Side-chain replacements in a nanobody against a halobacterial DUF7718 protein

The target was a DUF7718 domain-containing protein from Halobacteria.

Target sequence: MERFDSSDLGDYRGDTYLLVGFVEPDPHEYDEFDPAEDAVNYGWTLVQKAESPLDENVEIARMDTRHGQPHLDKEYLPRGTNEERKIFLEDGYSFERMRDYLLENWQKFADLHIHYNE

Starting nanobody, numbered sequentially rather than by an antibody scheme: QVQLVESGGGLVQAGGSLRLSCAASGRTSIVVWTGWFRQAPGKERESVAAIDDSGSKTHYADSVKGRFTISRDNSKNTVYLQMNSLKPEDTAVYYCAAKDVFGRGGFEGFDYWGQGTQVTVSS

The predicted pose of the binder on its target:
Amino acid sequence: MERFDSSDLGDYRGDTYLLVGFVEPDPHEYDEFDPAEDAVNYGWTLVQKAESPLDENVEIARMDTRHGQPHLDKEYLPRGTNEERKIFLEDGYSFERMRDYLLENWQKFADLHIHYNE
Amino acid sequence: QVQLVESGGGLVQAGGSLRLSCAASGRTSIVVWTGWFRQAPGKERESVAAIDDSGSKTHYADSVKGRFTISRDNSKNTVYLQMNSLKPEDTAVYYCAAKDVFGRGGFEGFDYWGQGTQVTVSS
Repeated sequence: MERFDSSDLGDYRGDTYLLVGFVEPDPHEYDEFDPAEDAVNYGWTLVQKAESPLDENVEIARMDTRHGQPHLDKEYLPRGTNEERKIFLEDGYSFERMRDYLLENWQKFADLHIHYNE
Repeated sequence: QVQLVESGGGLVQAGGSLRLSCAASGRTSIVVWTGWFRQAPGKERESVAAIDDSGSKTHYADSVKGRFTISRDNSKNTVYLQMNSLKPEDTAVYYCAAKDVFGRGGFEGFDYWGQGTQVTVSS
């Protein structure tokens, strides 16, 4: 799975956030890659950026088409949480629609992440 | 996917200054940290400084803190290392390196590397 695009979302409540798009197959094998026409799988991940180069970025929410159906993964949930981590979505979720959904809701996901990881 | 090219190395007397440049090309939108590493003959490669993609966050090794300054110009996709008060122990090959959004923790997560530029500080 190859990274395709990213957008800096900016600062919110003391942390900086990034939205990263990814696709299959590898877009570098194409002269022109169009996710709508060429992607077998695609998605976006909402990431809280690390404060230091020594740390990893933290995924807080992800939407993708892997496993044959669009879904939302609630990466903000700690392991062992008694809440459903994966939500399946309707089949009409495009690469751009997933991006737009996360752009519209990223602060809500950031609030959930902060809540569960206080 | 990300190419890094260093420039600005050379020979300088102790107490002098140099400015290194690292020009990035390719899929630079995925880069979240760009940094400088150095390796002297017979020594392990060590981190020197790093700056995030916005330029608002920086990290320095203790040995260079207060003497070196990392900065960036996003209009040129270029990161700079201003090296002041140079000492003979700063003599090394300096490498520019980048960490993408999925890079692992630690400096091992820097996956894109330039070819290096020699800095020699004479006593």

All structures and outcomes described here were predicted by a model, and none was measured in an experiment.

1. W33F, in CDR1, scored below the starting design, which served as the first template. The tryptophan had rested against target loop residues E51, S52 and P53. With phenylalanine the binder could not be placed reliably, so no new contacts could be read, although the smaller ring may have covered this loop less well. W33 was retained.

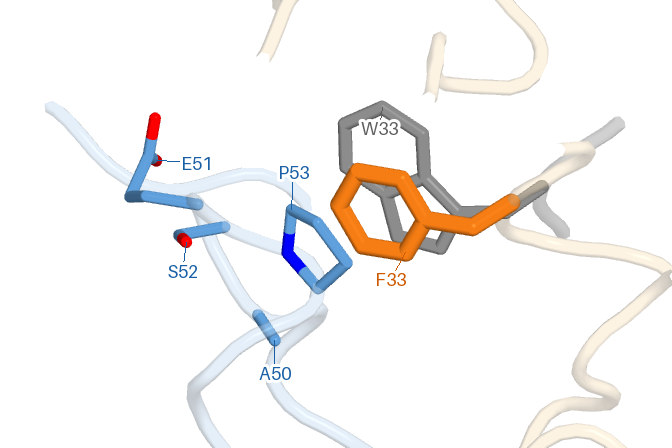
W33F beside target E51, S52 and P53, with the old side chain in gray, the new one in orange and target residues in blue. Throughout, dashed lines are the polar contacts of just the one model drawn; the text follows the consensus of the predictions, so the two can differ.

2. With R27K/I30G, both in CDR1, the modelled interface improved greatly. R27 had lain against target H28 and hydrogen-bonded to it. K27 still lay against H28, but it also formed salt bridges with target E2 and D26 and a backbone hydrogen bond to target R3. I30 had leaned on R3, whereas G30 only grazed target R3, S6 and V20, and binder S29 now met target D5. Removing the isoleucine side chain may have let the loop settle where lysine could reach the acidic residues, but neither replacement was tested alone. This variant became the template.

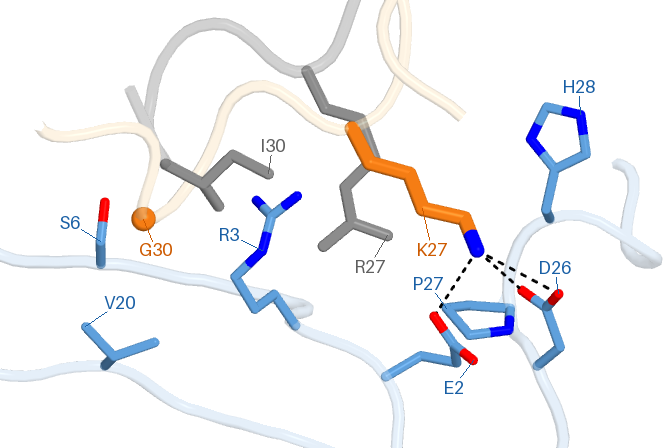
R27K/I30G among target E2, R3, S6, V20, D26 and H28.

3. K99Q/F102I, in CDR3, ranked far lower than the template. K99 had donated a hydrogen bond to the backbone of target P53, and the shorter, neutral glutamine bonded to target N57 instead. Position 102 moved from target T45 to V20 and F22. Binder H59 gained contact with target L54, and binder G106 a backbone bond with P53, but CDR1 lost the K27 salt bridges and the contact of S29 with target D5. The pair seems to have shifted the binder at the expense of CDR1, and it was discarded.

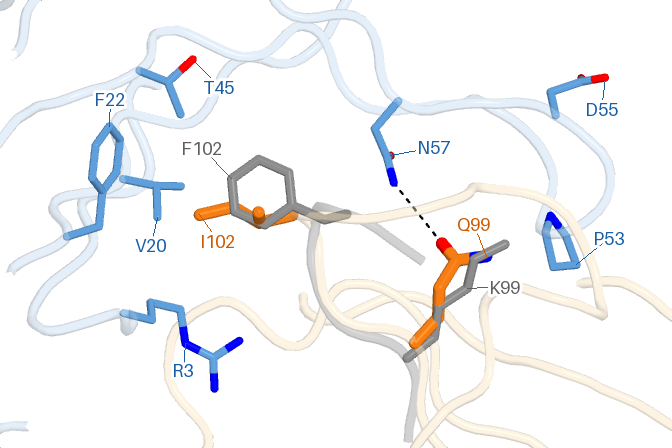
K99Q/F102I with target V20, F22, T45, P53 and N57.

4. W33F, now made on the R27K/I30G template, was strongly disfavored by the calculation. Phenylalanine kept the contacts with target S52 and P53 but no longer reached E51. Binder F102 gained contact with target R3, while the K27 salt bridges and the contact of S29 with target D5 disappeared. Taken with trial 1, this suggested that the broad indole of tryptophan was needed to span the target loop, and that aromatic character alone was insufficient.

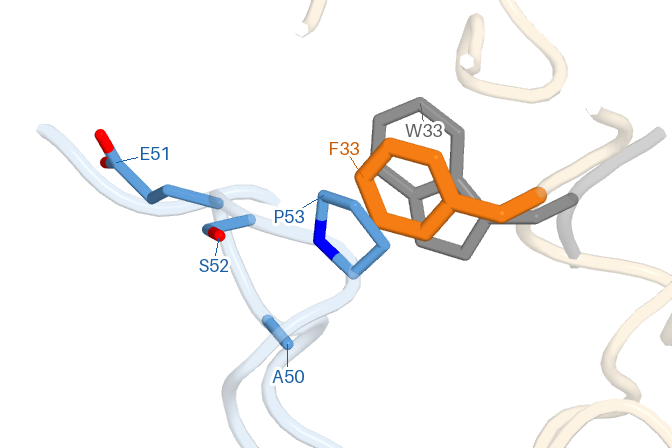
W33F next to target A50, E51, S52 and P53.

5. G103D, in CDR3, was predicted to weaken binding substantially. The glycine had only brushed target E56, and the aspartate found no lasting partner. Further along CDR3, G105 lost its backbone hydrogen bond to E56, and both G106 and F107 lost their hold on target L54, although F102 gained contact with target V20. A side chain here may have distorted a turn that relied on glycine, and a negative charge near E56 could have added repulsion. G103 was kept.

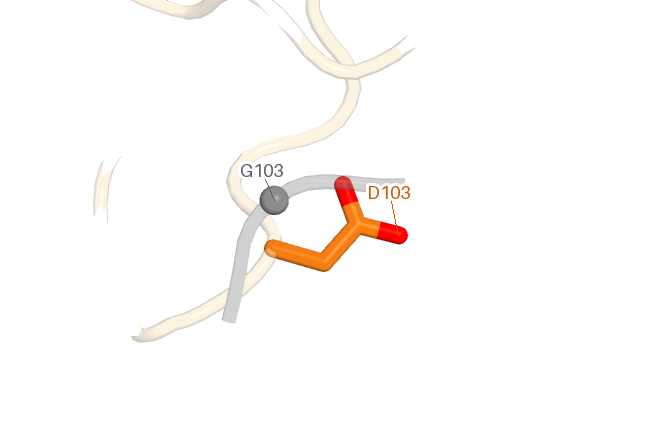
G103D, with no target residue near enough to be drawn.

6. The modelled interface deteriorated with D100E, in CDR3. Aspartate and glutamate both lay against target R3 and formed a salt bridge with it, and binder F102 added a contact with target E59. These contacts did not explain the decline. The longer, more flexible side chain may simply have been costlier to hold in the same bridge, and the template kept D100.

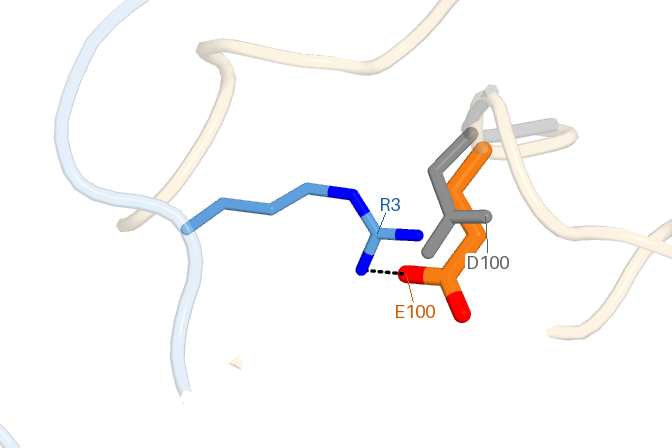
D100E alongside target R3.

7. T28P/G106D, spanning CDR1 and CDR3, ranked lower than the template. T28 had made glancing contact with target R3, which proline did not maintain. G106 had shared a main-chain hydrogen bond with target L54, whereas D106 merely skimmed target P53 and L54. Binder K27 also lost its salt bridges and its backbone bond to R3. Proline may have constrained the neighboring lysine, and aspartate may have disturbed the CDR3 backbone, but their effects could not be separated. Neither was carried forward.

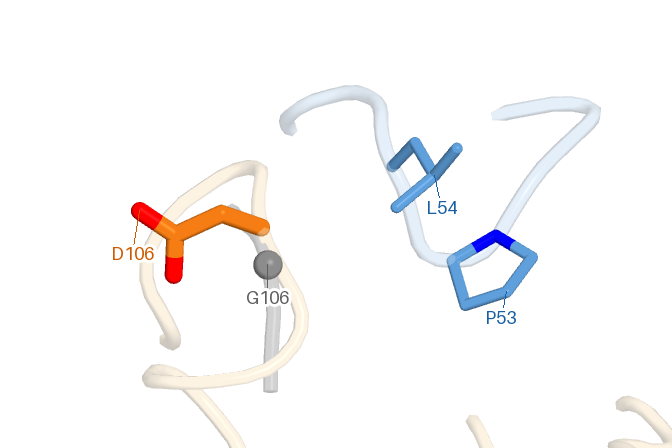
G106D near target P53 and L54.

8. G30D, in CDR1, scored far below the template. Where glycine had made only light contact, aspartate engaged target R3 closely, with a salt bridge and a backbone hydrogen bond. In exchange, binder K27 lost its own backbone bond to R3, S29 left target D5, and W33 left target E51. The new charge pair apparently cost more in the surrounding loop than it returned. Together with the earlier isoleucine, this was consistent with position 30 being best left without a side chain, and glycine stayed.

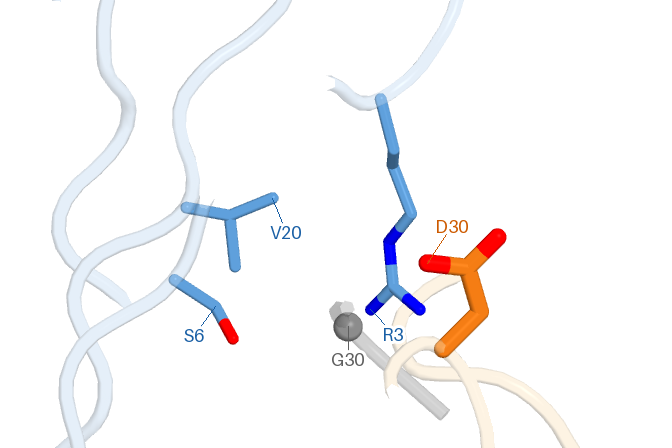
G30D with target R3, S6 and V20.

9. The calculation strongly disfavored K57Y/D100G, in CDR2 and CDR3. K57 had formed a hydrogen bond with target T16 and a salt bridge with target E51. Tyrosine still touched E51 and hydrogen-bonded to it, but offered no charge and lost the bond to T16. G100 gave up the salt bridge with target R3. Binder S29 gained a backbone bond to target S6, while K27 lost its salt bridges and its bond to R3. Loss of charge pairing across the interface was a likely cause, though neither replacement could be blamed alone. Both were dropped.

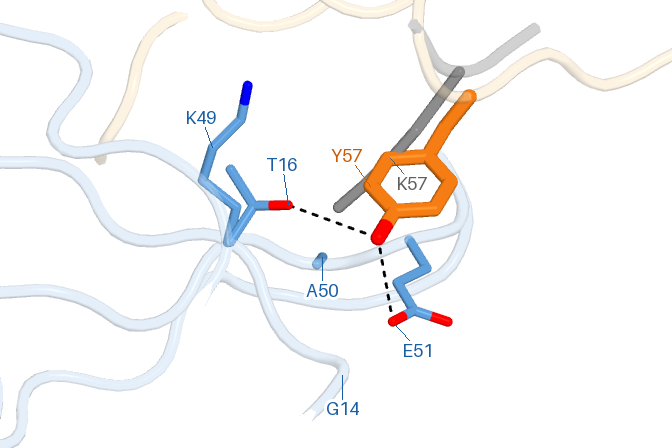
K57Y beside target T16, K49 and E51.

10. D53E/F110V, in CDR2 and CDR3, ranked far lower and was set aside. In the template, binder D53 formed a salt bridge with target K49 while lying near the like-charged target D8, and F110 rested on target P53. The variant yielded no dependable binding geometry, so its contacts were unknown. A longer acid might have fitted poorly between those charges, or valine might have left the proline ring partly uncovered.

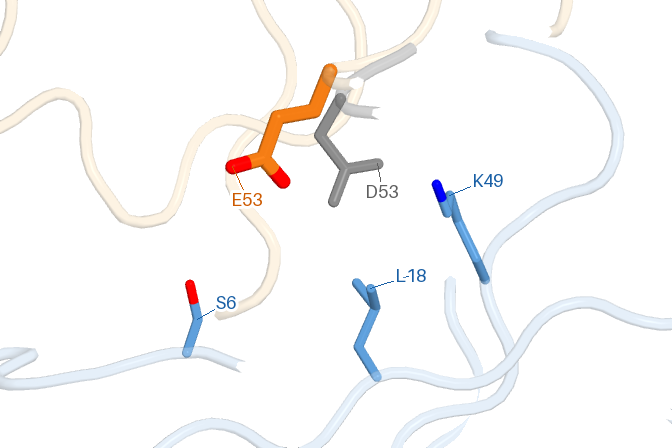
D53E with target S6, L18 and K49.

11. F102Y, in CDR3, left the ranking essentially unchanged. Phenylalanine had sat against target T45, whereas tyrosine made only faint contact with target R3, F22 and T45. The position appeared to tolerate an added hydroxyl without gaining anything from it, and F102 remained in the template.

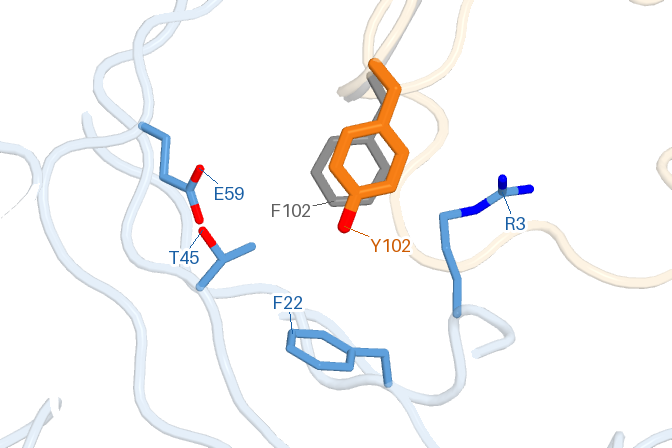
F102Y among target R3, F22, T45 and E59.

12. With V101I, in CDR3, the modelled interface deteriorated sharply. Valine had nestled against target V20, V47 and N57, with a backbone hydrogen bond to N57. Isoleucine preserved that bond and the contacts with both target valines, and it reached target L18, but it no longer fitted closely against N57. So large a penalty was not obvious from these contacts. It suggested that this largely hydrophobic site had little room for even one more carbon, and valine was retained.

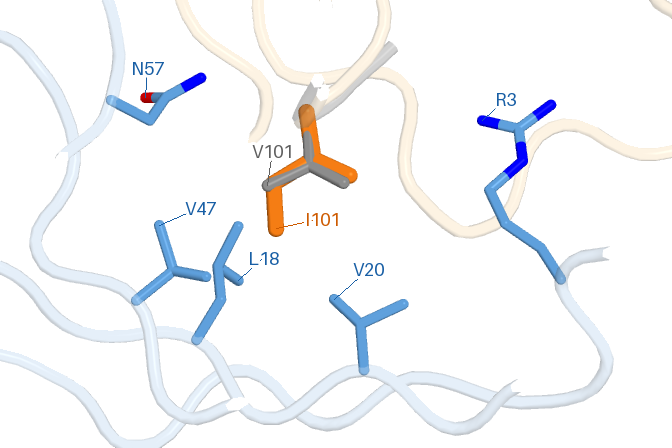
V101I against target L18, V20, V47 and N57.

13. D100E/V101L, in CDR3, was predicted to weaken binding greatly. This time E100 had no stable contact with target R3. L101 kept target V20 and the backbone bond to N57, but lost its close fit against V47 and N57. Binder F102 gained target E59, while in CDR1 K27 lost its bond to R3 and its contact with target H28, and S29 left target D5. Because D100E alone had cost less, leucine probably added to the damage, again pointing to a site sized for valine. The template was unchanged.

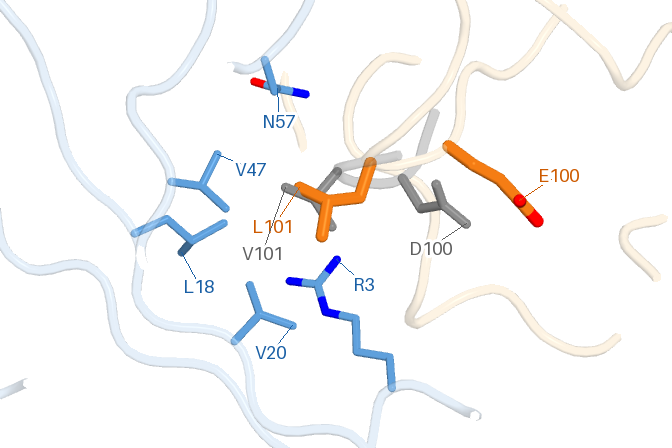
D100E/V101L with target R3, L18, V20, V47 and N57.

14. F107V, in CDR3, scored below the template and was not kept. The phenyl ring had lain against target L54, which the shorter valine scarcely reached, and binder W33 also lost contact with target E51. A large hydrophobic side chain seemed necessary to cover the leucine and perhaps to steady the binder on this target loop.

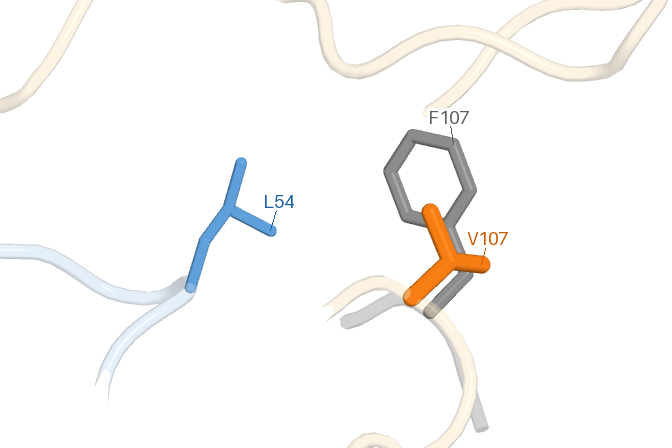
F107V beside target L54.

15. G103S/G106I, in CDR3, was heavily disfavored by the calculation. G103 had lightly touched target E56, and G106 had made the main-chain bond with target L54. No trustworthy arrangement of the new complex emerged, so contacts could not be compared. As in trials 5 and 7, replacing glycine may have denied the loop a backbone shape it needed, although position 106 was never changed alone. Both glycines were retained.

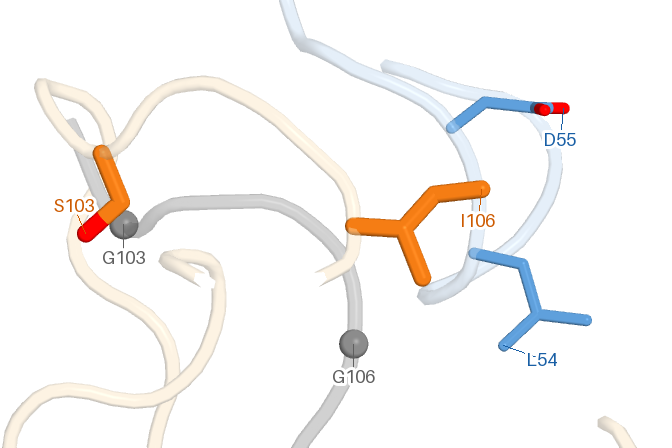
G103S/G106I near target L54 and D55.

16. S29A, in CDR1, was predicted to strengthen binding. Alanine made the same backbone hydrogen bond to target R3 and the same contact with target D5 as serine, so the contacts did not account for the gain. The serine hydroxyl had no evident bonding partner on the target, and removing it may have spared the cost of partly burying a polar group. The replacement was carried forward.

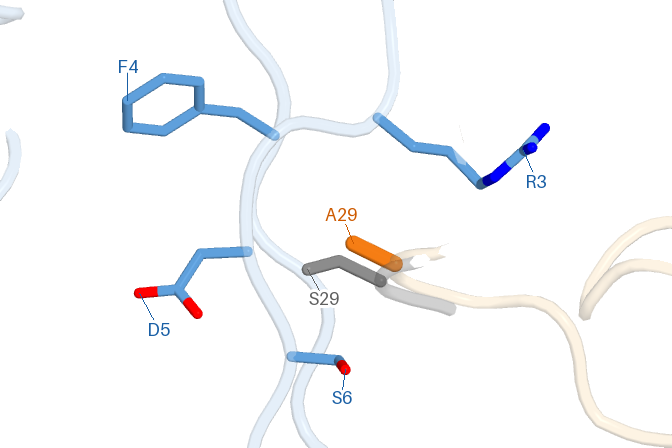
S29A with target R3, F4, D5 and S6.

The best design overall carried R27K/S29A/I30G. It ranked far higher than the starting nanobody, and its interface was predicted with confidence.

Final sequence: QVQLVESGGGLVQAGGSLRLSCAASGKTAGVVWTGWFRQAPGKERESVAAIDDSGSKTHYADSVKGRFTISRDNSKNTVYLQMNSLKPEDTAVYYCAAKDVFGRGGFEGFDYWGQGTQVTVSS

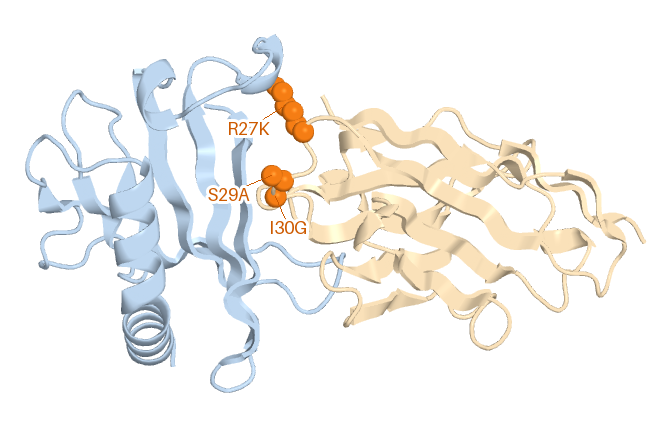
The whole final complex, with the target in pale blue, the binder in pale orange and the side chains that differ from the start as orange spheres.

The predictions favored a binder that held both the target's N-terminal strand and its loop from K49 to N57. On the strand side, the preferred CDR1 had lysine at 27 to pair with target E2 and D26, followed by small residues, alanine at 29 and glycine at 30. Target R3 was held by the CDR1 backbone, by a hydrogen bond from binder Y112 and by a short acid, D100. Binder position 101 called for valine against target V20 and V47, while 102 accepted either phenylalanine or tyrosine.

At the target loop, the calculation favored large aromatic side chains, with W33 across target E51 to P53 and F107 on L54. Binder A50, H59 and F110 completed the surroundings of P53, and the glycine-rich stretch of CDR3 supplied backbone bonds to target L54 and E56. The best design also kept binder D52 and D53 paired with target K49, K57 with target E51, and K99 with the P53 backbone, although none of these charged residues was tested alone.

The predictions argued against shrinking W33 or F107, lengthening D100 or V101, and adding side chains at binder positions 30, 103 and probably 106. They also disfavored new contacts, even a salt bridge, when these came at the expense of the existing hold of CDR1.